# Residue replacements in a minibinder against a Methanobacterium SIS domain-containing protein

Target sequence: MLRLVIEEITSHVKSMDIDDDAKILVEKYLREASKVFICGFGESELVGKAFASRLSEIRRNVFVISETIVPEINEGNILIAISGSGETEPTLSITKKAADIGAKIISITSFTDSPLAQISDVVIEIPGRIKAKTKNYIERRVSGEYEPLTPFSALFEISARIYLEGIIAELANKEVNL

Starting binder sequence: SLSRAEKRFVGWVIARHFLDVMLQEDDEEVVEALLEQLREMLTALGLTEEEVDAFAEEVRREVREARSQ

Folding the sequences together gives this model.
């Protein structure tokens, strides 16, 4: 079971270079935005906070949308919305408001047909979430549906962090090392 | 299969994720269980025993430093 989780993570790492168009747009938006807002709840909050910390290290103006005060989101800003299901209600509510304001929406989700994905300008598809319960692992694997089987439900979160660390590495190399 | 460098990169991200989960935990028994699970995942990834120990030791050190605040 753990070996299969690692195999899925490593397969995703290998596939990240295939979607260059989305990566190019994400990097362009992050390079150009005056403010970057990050939204994620539950386990997605850790992914969002980790990415925010890394963006701050490369001198991006980043804010994690939390229970407290954040600056006003404006046109020309970016919201990065993280939801494995793409259906997390607080994330959807915040994202809809940001989209109405004219911010660019980047979503990180397992489902490109989700409500979150449908309102996003760029969708980063990350494996690891399952919409429907299935009877066994083989049926889920054959259908392409995944549910975390480890106690900490880490497949989506780890895969998203791997992708986002790759984004950080590319941004840092282009802007720091020239 | 992943290159050695790719395994170390993935291993580093996994270790950072476990650290962030551990920093939310007050129960030292849970933290120790998470460290053991981290070692198992890094081993399954194909890192050497020395690499697994290095990642796990660094995570343990950072948890201690965060708690001394």
């Amino acid at each position: 079971m753990l070996r299969l989780v690692i195999e899925e993570i490593t397969s995703h790492v290998k596939s990240m270079d295939i979607d260059d168009d989305a990566k190019i747009l994400v990097e362009k938006y992050l390079r150009e935005a005056s403010k970057v807002f990050i939204c994620g709840f539950g386990e997605s909050e850790l992914v969002g906070k980790a990415f925010a910390s890394r963006l701050s290290e490369i001198r991006r103006n980043v804010f994690v949308i939390s229970e407290t005060i954040v600056p006003e989101i404006n046109e020309g800003n970016i919201l990065i919305a993280i939801s494995g299901s793409g259906e997390t209600e607080p994330t959807l509510s915040i994202t809809k408001k940001a989209a109405d304001i004219g911010a660019k929406i980047i979503s990180i989700t397992s489902f490109t047909d989700s409500p979150l994905a449908q309102i996003s300008d760029v969708v980063i598809e990350i494996p690891g979430r399952i919409k429907a319960k299935t009877k066994n692992y083989i049926e889920r694997r054959v259908s392409g549906e995944y549910e975390p089987l480890t106690p900490f439900s880490a497949l989506f979160e780890i895969s998203a962090r791997i992708y986002l660390e790759g984004i950080i590495a590319e941004l840092a190399n282009k802007e720091v090392n020239l | 299969s992943l290159s050695r460098a790719e395994k170390r990169f993935v291993g580093w991200v996994i270790a950072r994720h476990f650290l962030d989960v551990m920093l939310q935990e007050d129960d030292e028994e849970v933290v120790e269980a998470l460290l053991e699970q981290l070692r198992e995942m890094l081993t399954a990834l194909g890192l050497t025993e020395e690499e697994v120990d290095a990642f796990a030791e660094e995570v343990r050190r950072e948890v201690r430093e965060a708690r001394s605040q």

All structures and all gains, losses and neutral effects were computed, not measured.

## Round 1: H17Y and A44L

Binder H17 lay against target E157, I158 and R161, hydrogen-bonding to R161, while binder A44 grazed target I6. The predicted binding outlook for H17Y with A44L was strongly negative, and the parent sequence was kept. No reliable bound arrangement emerged, possibly because the larger tyrosine could not reproduce histidine's fit and hydrogen bond.

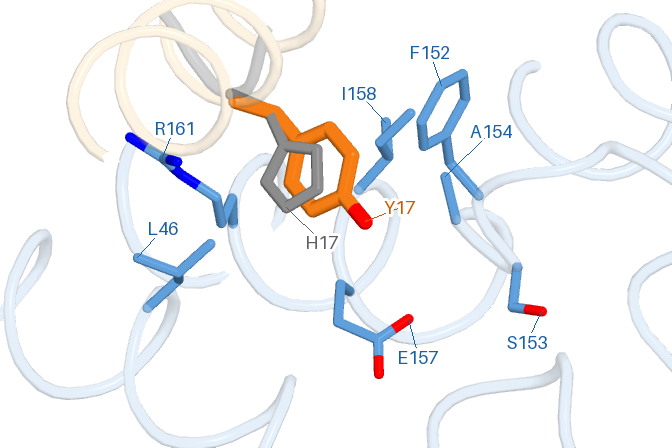
H17Y overlaid on the parent pose, with the old side chain gray, the new one orange and target residues, including E157, I158 and R161, blue. The close-ups each come from a single predicted structure, whose polar contacts are dashed; the discussion ignores those that don't recur across predictions.

## Round 2: H17Y and M22I

The same histidine replacement was paired with one at binder M22, which had no consistent target contact. In silico, the pair lowered affinity sharply, and it was dropped. The binder's placement was again uncertain, casting suspicion on the shared H17Y.

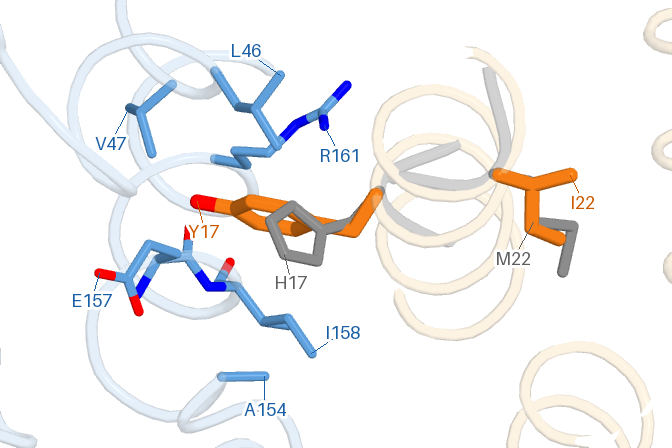
H17Y and M22I overlaid on the parent pose near target L46, V47, I158 and R161.

## Round 3: D20E and Q24V

Binder D20 formed a salt bridge with target R161, and both it and binder Q24 rested on target L46. With D20E and Q24V, predicted engagement was severely impaired, and neither was retained. No dependable complex was obtained. Glutamate's extra length may have misplaced the charge, or the short valine may have missed L46.

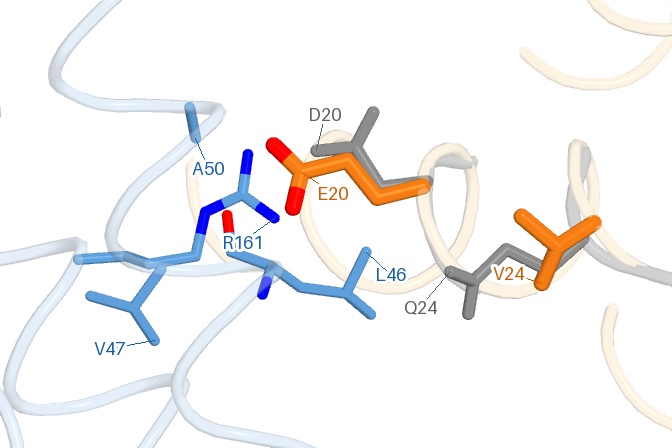
D20E and Q24V overlaid on the parent pose near target L46 and R161.

## Round 4: S1P and L45Y

Binder S1 brushed target K14, and L45, in the binder's second helix, met target I6. When S1P and L45Y were applied, modelled binding weakened greatly, so the parent sequence stood. The new contacts could not be assigned, but a bulky, partly polar tyrosine might suit the aliphatic I6 less than leucine did.

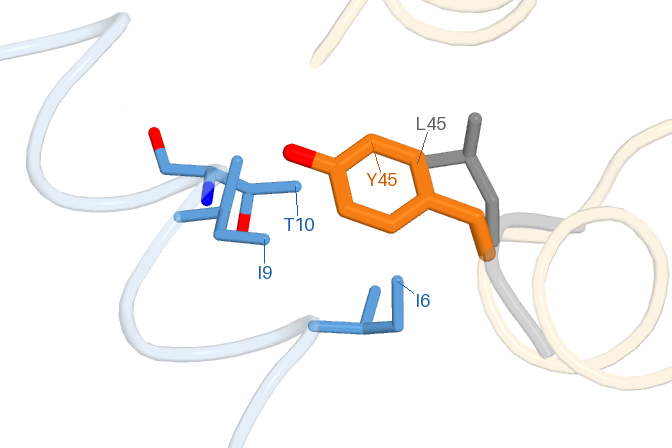
L45Y overlaid on the parent pose near target I6, I9 and T10.

## Round 5: V10G and V21I

In the binder's first helix, V10 contacted target I162 and V21 just reached target L46. For the V10G and V21I variant, computed binding strength shrank markedly, and it was discarded. It had no well-defined binding mode. Glycine could have both removed hydrophobic contact and destabilized the helix.

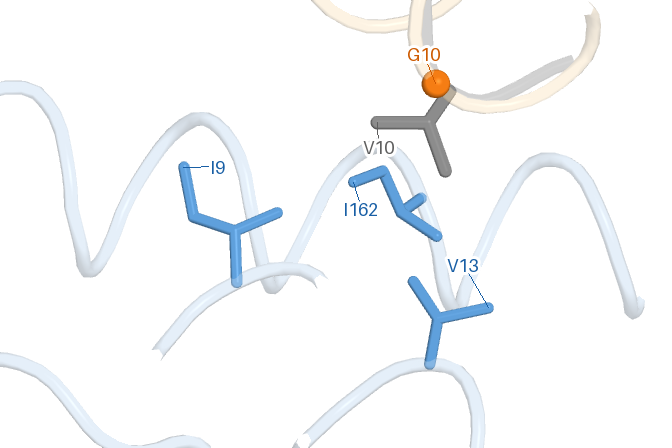
V10G overlaid on the parent pose near target I9, V13 and I162.

## Round 6: D20S and V21L

Binder D20 paired with target R161 and touched target L46, which binder V21 skimmed. D20S with V21L seemed to diminish predicted affinity greatly and was not adopted. The complex was uncertain. Serine cannot form a salt bridge, so this and round 3 suggested a need for aspartate's charge and length, although neither isolated that position.

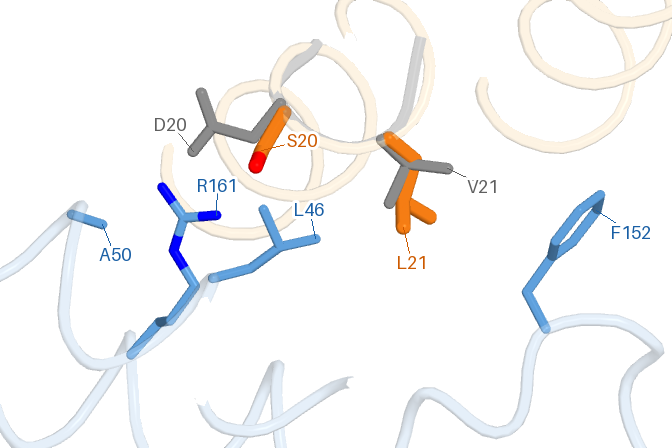
D20S and V21L overlaid on the parent pose near target L46 and R161.

## Round 7: L2V and F9M

L2, in the binder's opening loop, leaned on target T10 and K14, and binder F9 lay against target E165. The computed outlook for L2V with F9M was highly unfavorable, leaving the parent sequence in place. No trustworthy pose resulted, perhaps because a shorter side chain and a lost ring offered less packing surface.

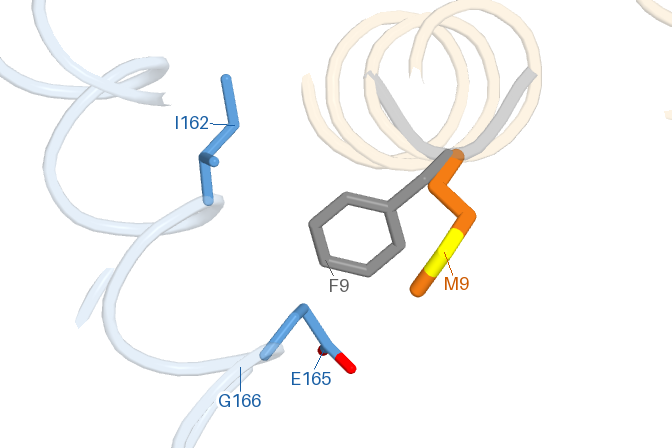
F9M overlaid on the parent pose near target I162, E165 and G166.

## Round 8: F9R and E40D

Binder F9 contacted target E165, whereas binder E40 scarcely reached target L2. In silico, F9R with E40D lowered affinity steeply, and both were set aside. Arginine might have paired with E165, but no reliable complex supported this. As with methionine, losing the flat aromatic ring may have mattered.

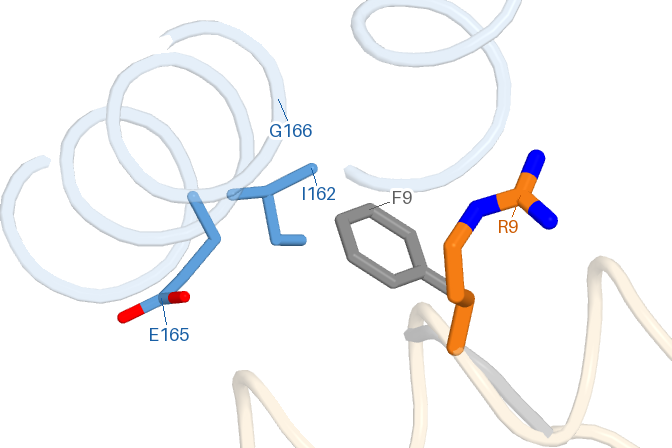
F9R overlaid on the parent pose near target I162, E165 and G166.

## Round 9: S1W and E6Q

Target K14 had a glancing contact with binder S1 and a salt bridge with binder E6. When the binder took on S1W and E6Q, its expected engagement was heavily impaired, and the parent sequence remained. The binding mode was unresolved; either the lost charge or the added terminal bulk could have been responsible.

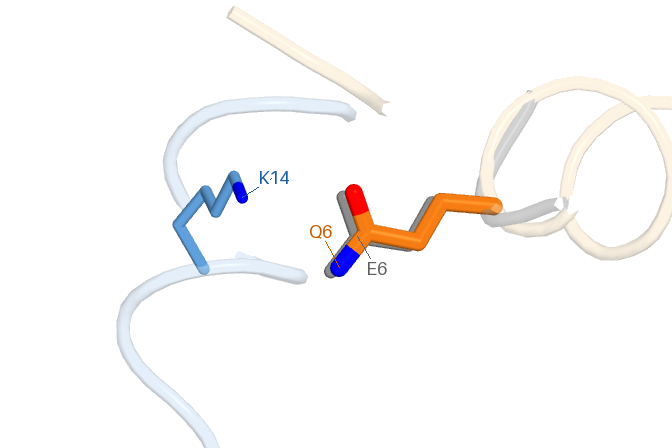
E6Q overlaid on the parent pose near target K14.

## Round 10: L2H and V13Y

Binder L2 touched target T10 and K14, while binder V13 nestled among target R161, I162 and E165. With L2H and V13Y applied, predicted binding weakened drastically, and neither was kept. The binder could not be placed reliably, plausibly because tyrosine overfilled the space valine had occupied.

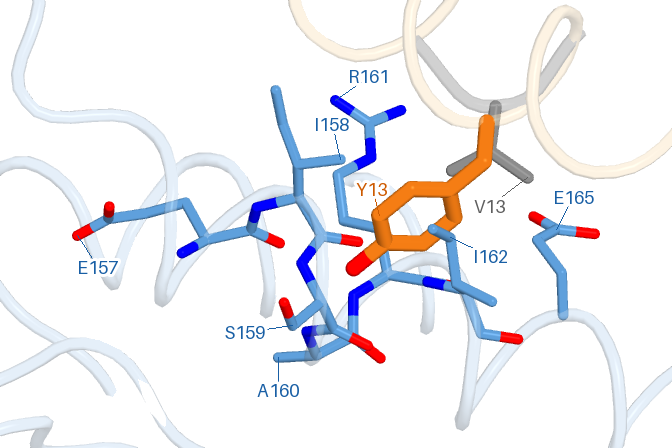
V13Y overlaid on the parent pose near target I158, R161, I162 and E165.

## Round 11: H17Y and M41H

Binder H17 hydrogen-bonded to target R161, and binder M41 lay across target L2 and I6. For the H17Y and M41H variant, modelled binding strength fell far below that of the parent sequence, which was retained. No clear pose emerged. Beyond the suspected cost of tyrosine, a polar histidine probably matched the two hydrophobic residues poorly.

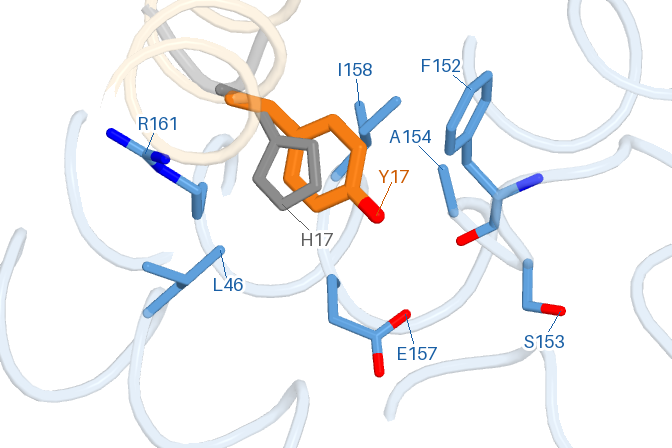
H17Y overlaid on the parent pose near target L46, E157, I158 and R161.

## Round 12: F18M and Q37E

Binder F18 had no lasting target contact, and Q37, in the binder's second helix, rested on target P151. F18M with Q37E appeared to enhance predicted affinity greatly, and this variant became the parent sequence.

Binder M18 touched target T150. Binder E37 settled against target loop residues L149 and T150, hydrogen-bonding to the backbone of both and to the T150 side chain. Binder H17 also gained contact with target L46. A carboxylate readily accepts hydrogen bonds from backbone amides and hydroxyls, so E37 may have anchored the loop, although its contribution was not separated from that of M18.

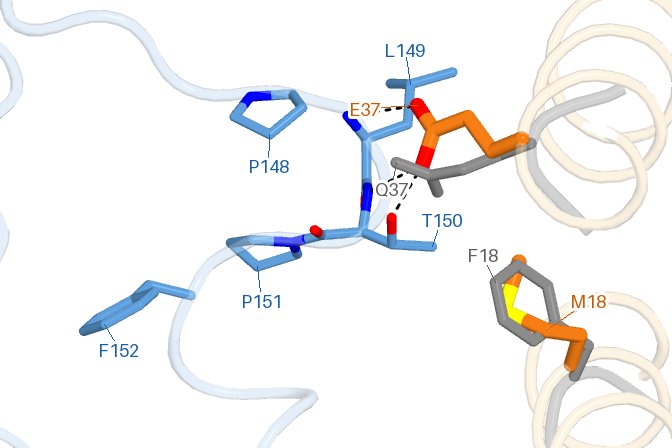
Q37E and F18M beside target P148, L149, T150, P151 and F152.

## Round 13: E36A and A44L

Binder E36 had no regular target partner, while binder A44 now contacted target L2. The predicted binding outlook for E36A with A44L was positive, and both were carried forward.

Binder A36 likewise lacked a partner, but binder L44 spanned target L2, R3 and I6. Binder H17 added a hydrogen bond to target E157, and binder E37 reached target L2. Leucine probably covered this largely hydrophobic patch more fully than alanine. The loss in round 1 therefore more likely reflected H17Y, though the parent sequences differed.

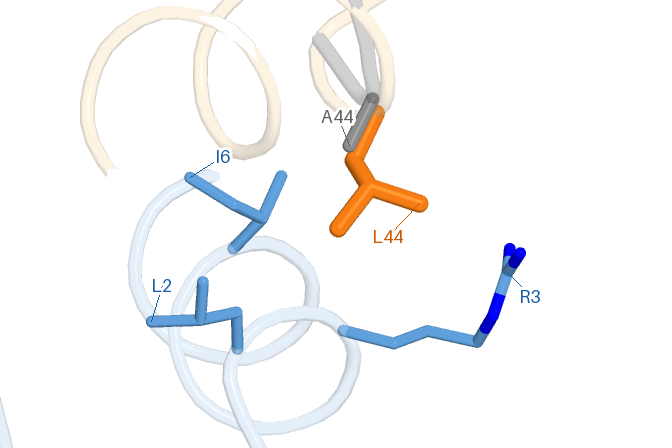
A44L beside target L2, R3 and I6.

## Round 14: R16Q and D26E

Binder R16 only grazed target R161, and binder loop residue D26 made no sustained target contact. In silico, R16Q with D26E left affinity about the same, and the parent sequence was kept. The new residues remained equally peripheral, which likely explained the neutral result.

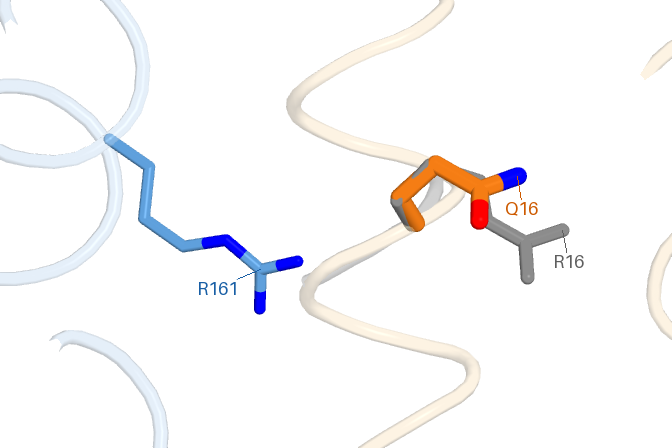
R16Q beside target R161.

## Round 15: H17Y and A56T

Binder H17 now contacted target L46, E157, I158 and R161, hydrogen-bonding to E157 and R161. A56, in the binder's third helix, had no stable target contact. With H17Y and A56T, predicted engagement was severely impaired, and the pair was rejected. No credible pose was found. Although never tested alone, H17Y accompanied a large loss with every partner, suggesting that tyrosine did not fit this site.

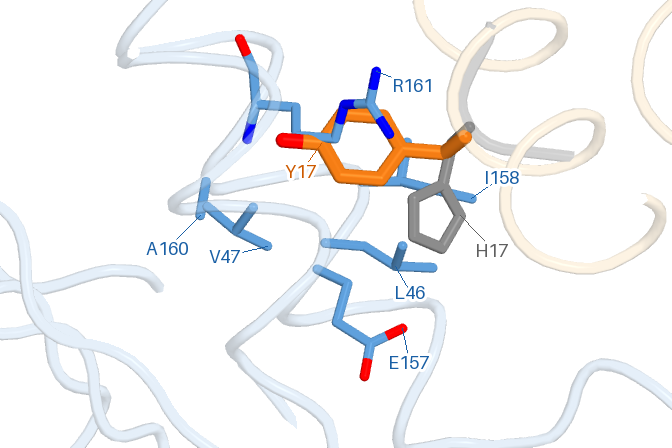
H17Y overlaid on the parent pose near target L46, E157, I158 and R161.

## Final design: F18M, E36A, Q37E and A44L

The best design came from round 13. Its interface was confidently modelled, and it was predicted to bind far better than the starting design.

Final sequence: SLSRAEKRFVGWVIARHMLDVMLQEDDEEVVEALLAELREMLTLLGLTEEEVDAFAEEVRREVREARSQ

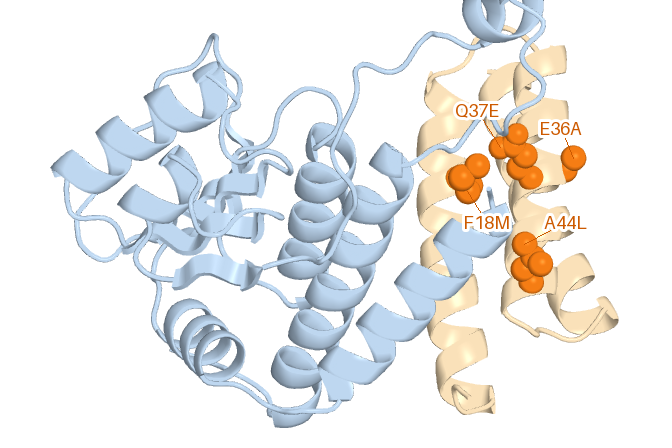
The final complex, with the target pale blue, the binder pale orange and side chains that differ from the start as orange spheres.

On the binder's first helix, the predictions favored histidine at 17 for target E157 and R161, aspartate at 20 for the R161 salt bridge, compact valines at 10 and 13 against target I162, and phenylalanine at 9 against target E165. On the second helix, they favored glutamate at 37 for target L149 and T150, and nonpolar methionine or leucine side chains at 41, 44 and 45 over the patch around target L2 and I6. Binder L2 added packing on target T10, V13 and K14.

These preferences were inferred from paired replacements, and two binder positions remained especially unclear. In the final model, M18 was not among the main contacts, and E6 lay near the like-charged target D17 instead of pairing with K14. Overall, the predictions argued against tyrosine at binder positions 13, 17 or 45, glycine at 10, histidine at 41, and giving up F9 or D20.